Designing a minibinder against a Serratia phage NinX family protein

The starting design is a helical minibinder of 63 residues that rests its first, third and fourth helices against a NinX family protein from a Serratia phage. Nothing here is measured: all structures and outcomes are computed predictions.

Target sequence: MVINTKCLAGKALNWAVAKALDIDMFINPFNEVMEKQPEHGPVRFEPSTNWGQCGPLIEQFEISLQPPTTRHLNFGRGRGRWEKIEHWTAIVPIQHTNQNDLKSIGELEIPNIGRATGPTPLIAICRAVVDAKLGESVTAPNDLLEAWWASVFNNGDIE

Starting design: SPSEKFLKLLKRANEKEPSDTAEKLISIAEDGIKNGESFSAILKTSMKVPGFEEVFKIIQEML

The binder covers a target helix bearing Trp148, Trp149 and Phe153, the tail after it, and the strand from Met1 to Asn4. The starting design is the first running best. Below, edited residues always belong to the binder, and the residues they touch to the target.

Problem: Phe6 packs on target Trp149, and Phe56 on Met1, Ile3, Leu145, Trp148 and Trp149. Gln60 hydrogen-bonds to the backbone of Val2 and Asn4, while Leu63 contacts Cys7, Trp148 and Val152. What does F6W+F56Q+Q60V+L63F do?

Solution: The design is predicted to bind far worse, with no reliable placement on the target. Valine cannot make glutamine's side-chain hydrogen bonds, but any of the edits could be responsible.

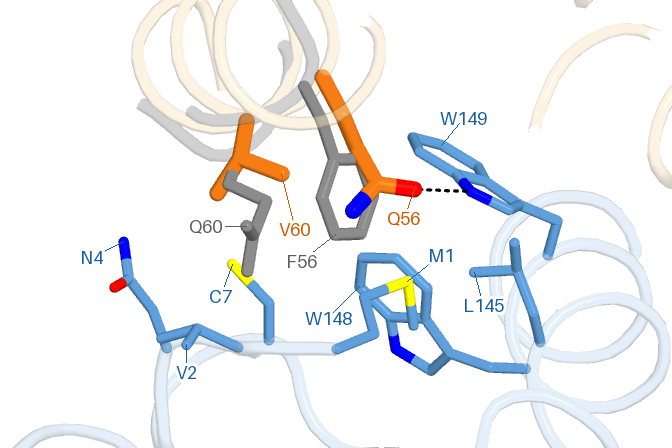
F56Q and Q60V near target Met1, Val2, Asn4, Trp148 and Trp149, with old side chains gray, new ones orange and target residues blue. Only one of the repeated predictions is pictured each time, with dashes for its possible hydrogen bonds; the discussion ignores those that don't recur across predictions.

Problem: What about L63T, changing only the leucine against target Cys7, Trp148 and Val152?

Solution: Predicted affinity falls sharply. Thr63 only grazes Cys7, and is probably too short and polar to cover this hydrophobic patch.

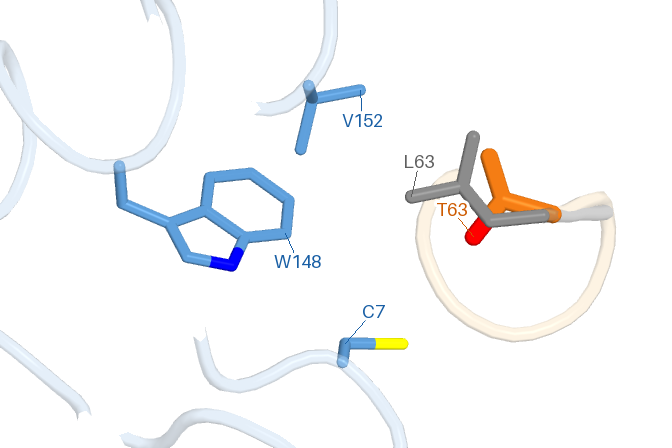
L63T beside target Cys7, Trp148 and Val152.

Problem: Lys57 has no lasting contact with the target. How does K57Q fare?

Solution: It is predicted to be tolerated, changing little, and is not kept. Gln57 hydrogen-bonds to target Asn4, perhaps gaining little because water can satisfy the same groups.

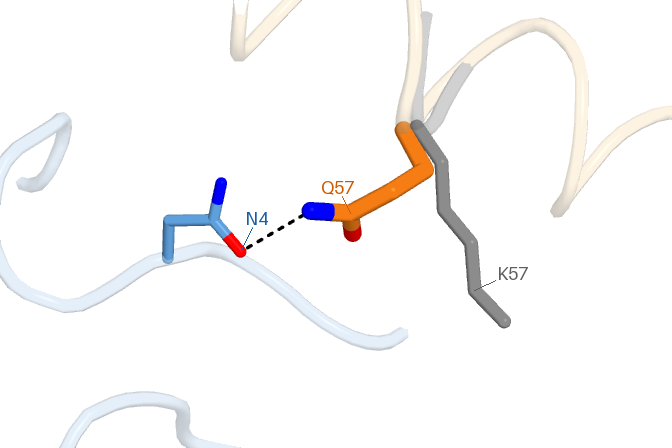
K57Q beside target Asn4.

Problem: Pro2 touches target Phe153. Lys5 bonds to that residue's backbone and packs on it and Ile158, and Phe6 lies on Trp149. What follows from P2Y+K5A+F6K?

Solution: The design is predicted to bind worse. Tyr2 adds Ala150 and a hydrogen bond to Asn154, but Ala5 keeps only the Phe153 packing, and Lys6 puts a charge by Trp149. Those latter changes may outweigh the added contacts.

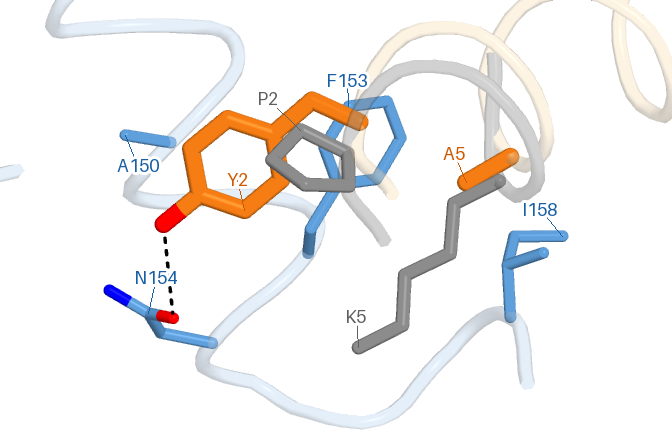
P2Y and K5A with target Ala150, Phe153, Asn154 and Ile158.

Problem: Phe39 packs on target Trp149 and Phe153. What is the effect of F39A?

Solution: The edit is predicted to be damaging. Ala39 loses touch with the target, and binder Leu9 and Ile59 also leave Trp149, suggesting that the ring supports the surrounding packing.

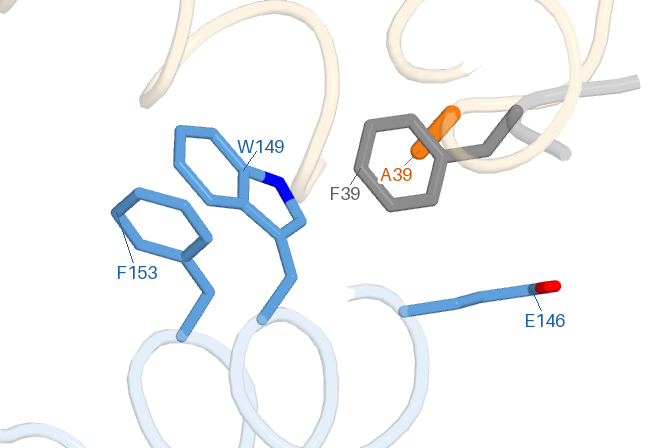
F39A near target Glu146, Trp149 and Phe153.

Problem: Lys5 and Gln60 bond to the target backbone, and Leu9 contacts Trp149 and Ile158. How does K5L+L9M+Q60S compare?

Solution: Predicted affinity drops steeply, and no dependable binding position emerges. Leucine lacks lysine's hydrogen-bonding group and serine lacks glutamine's reach, though the effects cannot be separated.

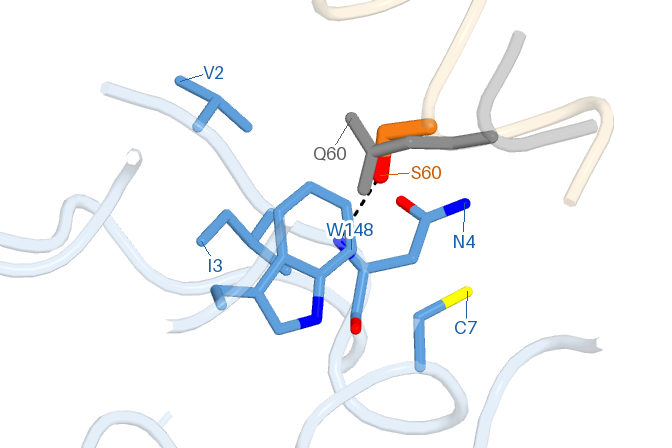
Q60S with target Val2, Ile3, Asn4, Cys7 and Trp148.

Problem: Pro2 contacts only target Phe153. What does P2Y do by itself?

Solution: It is predicted to bind better and becomes the running best. Tyr2 packs on Ala150, Phe153 and Asn154 and hydrogen-bonds to Asn154, so it probably helps by covering more of the helix. This points to K5A, F6K or both as the earlier combination's problem.

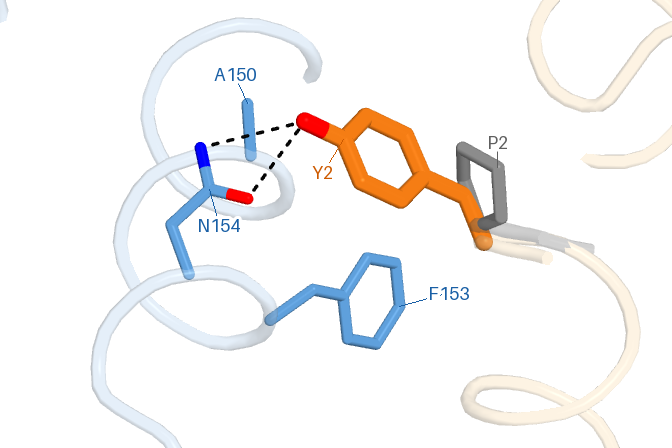
P2Y against target Ala150, Phe153 and Asn154.

Problem: Ser40 hydrogen-bonds to target Glu146, Leu43 packs on Glu146 and Trp149, Phe52 on Met1, and Leu63 on Cys7, Trp148 and Val152. What comes of S40T+L43E+F52T+L63N?

Solution: The set is predicted to be very damaging, leaving the binder's position uncertain. Several hydrophobic side chains turn polar together, and Glu43 might repel target Glu146.

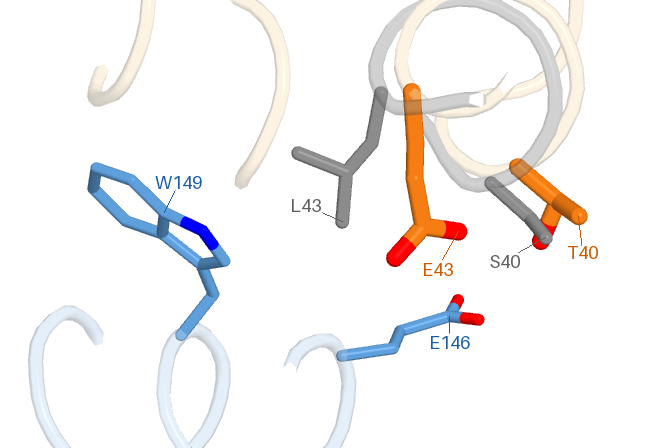
L43E and S40T, overlaid on the earlier design's pose, near target Glu146 and Trp149.

Problem: Ser40 and Leu43 meet target Glu146, Gln60 bonds to the strand, and Leu63 covers its hydrophobic patch. What does S40Y+L43N+Q60T+L63Y do?

Solution: It is predicted to bind much worse, without a trustworthy pose. Shortening Gln60 or placing polar Asn43 beside target Trp149 could contribute, as could crowding by the tyrosines.

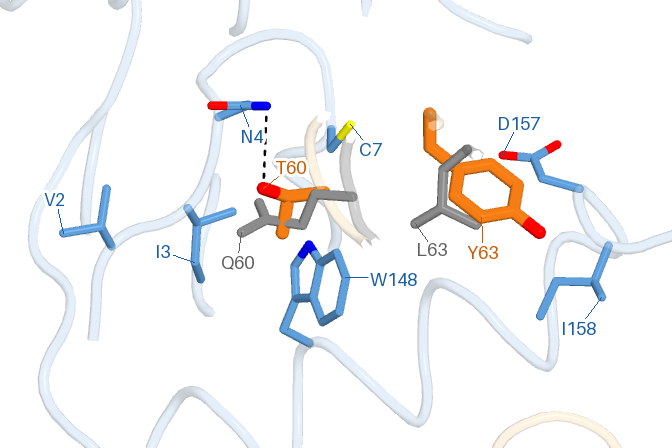
Q60T and L63Y with target Val2, Asn4, Cys7, Trp148 and Ile158.

Problem: Tyr2 spans target Ala150, Phe153 and Asn154. What happens with Y2Q?

Solution: Predicted affinity falls. Gln2 retains only Phe153, so a flexible polar side chain apparently cannot replace the hydroxyl-bearing ring.

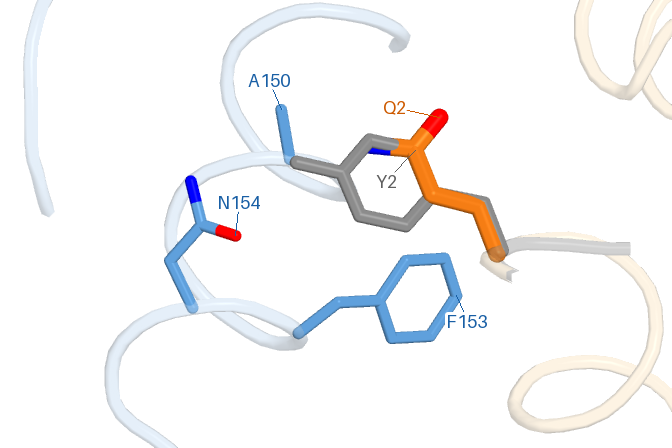
Y2Q with target Ala150, Phe153 and Asn154.

Problem: Lys5 bonds to target Phe153, Met47 touches Asn142 and Leu145, Phe56 bridges strand and helix, and Leu63 sits by Trp148. How does K5E+M47L+F56L+L63T fare?

Solution: The design is predicted to bind far worse. Glu5 loses the backbone bond, Leu47 scarcely reaches its partners, Leu56 gives up Ile3 and Leu145, and Thr63 shifts to Asp157 and Ile158. L63T, already costly alone, may explain much of this.

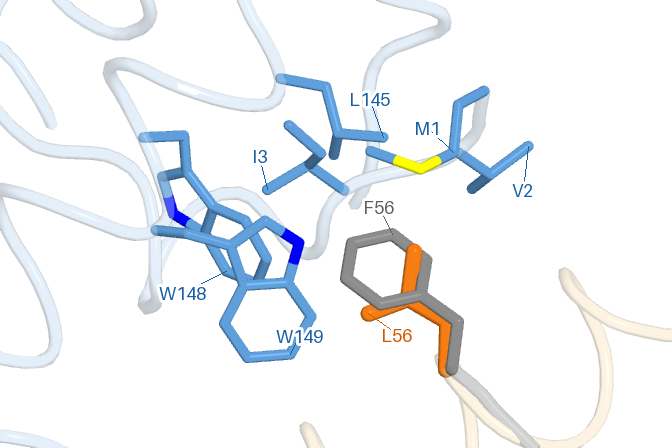
F56L among target Met1, Ile3, Leu145, Trp148 and Trp149.

Problem: In the running best, Phe6 packs on target Trp149 and Phe153. What does F6W change?

Solution: Predicted affinity falls a long way. Trp6 keeps Trp149 but loses Phe153, and binder Leu43 leaves Glu146. The larger ring may disturb the fit, although other contacts form and the size of the loss is not well explained.

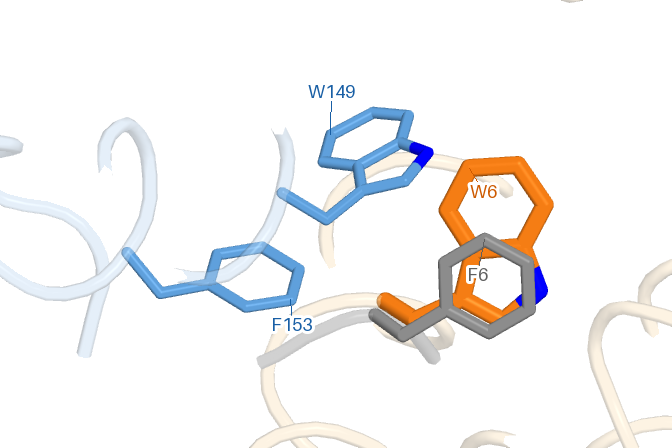
F6W beside target Trp149 and Phe153.

Problem: Leu9 now touches only target Ile158, Phe56 packs between Met1 and the tryptophans, and Lys57 has no steady partner. What results from L9F+F56H+K57Q?

Solution: The combination is predicted to be advantageous and becomes the running best. Phe9 reaches Trp149, Val152, Phe153 and Ile158. His56 keeps most of the old packing and bonds to the Val2 backbone, while Gln57 bonds to Asn4. Since K57Q alone was neutral, the wider packing at 9 or the polar ring at 56 plausibly contributes, but neither is isolated.

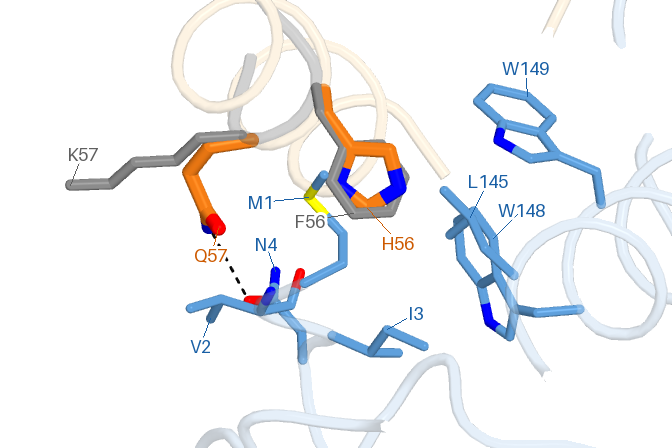
F56H and K57Q with target Met1, Val2, Asn4, Trp148 and Trp149.

Problem: Phe6 lies on target Trp149 and Phe153, Thr21 makes no steady contact, Phe52 touches Met1, and Glu61 brushes Asn4. What does F6Y+T21S+F52A+E61K do?

Solution: Predicted affinity rises, and this design takes over as the running best. Tyr6 keeps both partners, while Ser21, Ala52 and Lys61 make no lasting contact. Binder Met47 picks up Met1, and Glu53 and Gln57 engage Val2, though Phe9 leaves Trp149 and His56 leaves Trp148. A better fit along the strand may help, but no single edit can be credited.

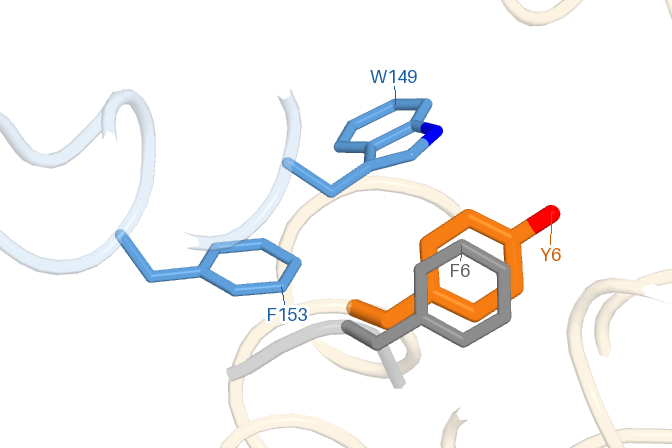
F6Y beside target Trp149 and Phe153.

Problem: Tyr2, Tyr6 and Phe9 surround target Phe153, and His56 contacts Met1 and Trp149. What follows from Y2P+Y6K+F9L+H56F?

Solution: The design is predicted to bind much worse. Pro2 hardly touches the target, Lys6 loses Trp149 and Leu9 loses Val152, while Phe56 keeps the same partners. Stripping the rings from the first helix is the likely cause.

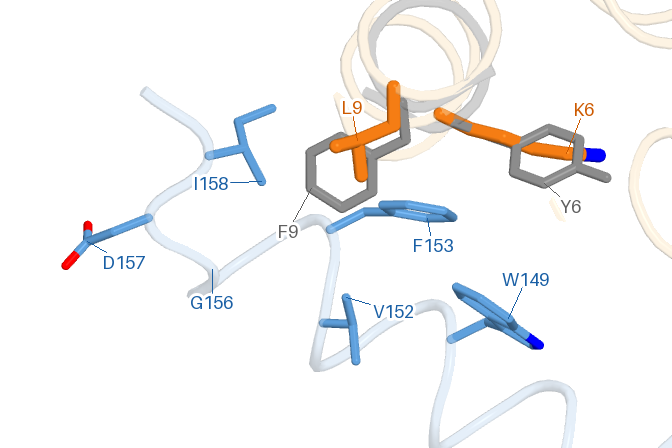
F9L and Y6K near target Trp149, Val152, Phe153 and Ile158.

Problem: Tyr2 packs on target Ala150 and Phe153 and bonds to Asn154. What is the effect of Y2L?

Solution: The edit is predicted to be damaging. Leu2 keeps the packing but cannot bond to Asn154. Binder Lys5 also loses its backbone bond, and Phe9 leaves Val152 and Ile158, suggesting that tyrosine helps seat the whole helix.

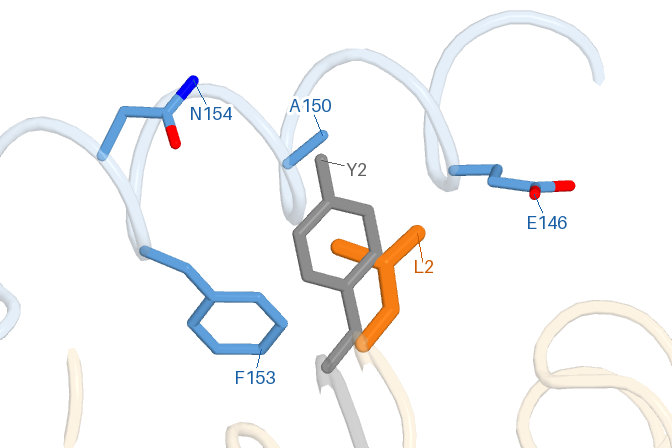
Y2L with target Glu146, Ala150, Phe153 and Asn154.

The overall best carries P2Y+F6Y+L9F+T21S+F52A+F56H+K57Q+E61K. It is predicted to bind far better than the start, with a confidently modelled interface.

Final design: SYSEKYLKFLKRANEKEPSDSAEKLISIAEDGIKNGESFSAILKTSMKVPGAEEVHQIIQKML

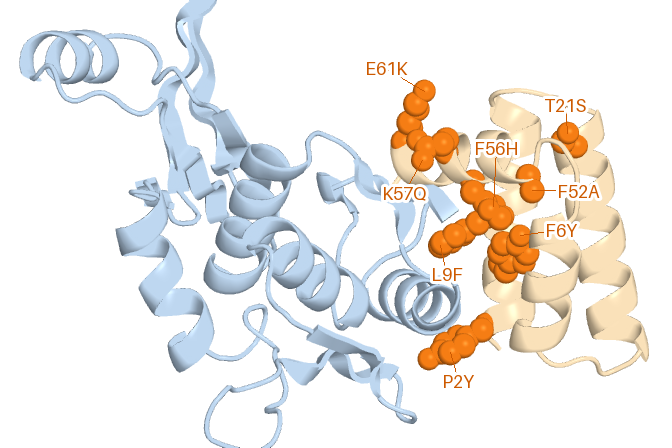
The final complex, with the target pale blue, the binder pale orange and side chains that differ from the start as orange spheres.

The predictions favor a binder that surrounds target Trp149 and Phe153 with aromatic rings: tyrosine at 2, which also bonds to Asn154, phenylalanine at 39, and phenylalanine or tyrosine at 6. Leucine at 63 suits the hydrophobic patch around target Val152. With support only from combined edits, they also favor phenylalanine at 9, leucine at 43, histidine at 56, and Lys5 and Gln60 for bonding to the target backbone. Binder Phe52 appears dispensable, and an added hydrogen bond at 57 is not enough alone.

The predictions argue against tryptophan at 6, alanine at 39, threonine at 63, and proline, glutamine or leucine at 2. Lysine at 6 and shorter side chains at 60 are also suspect, although they appear only alongside other edits.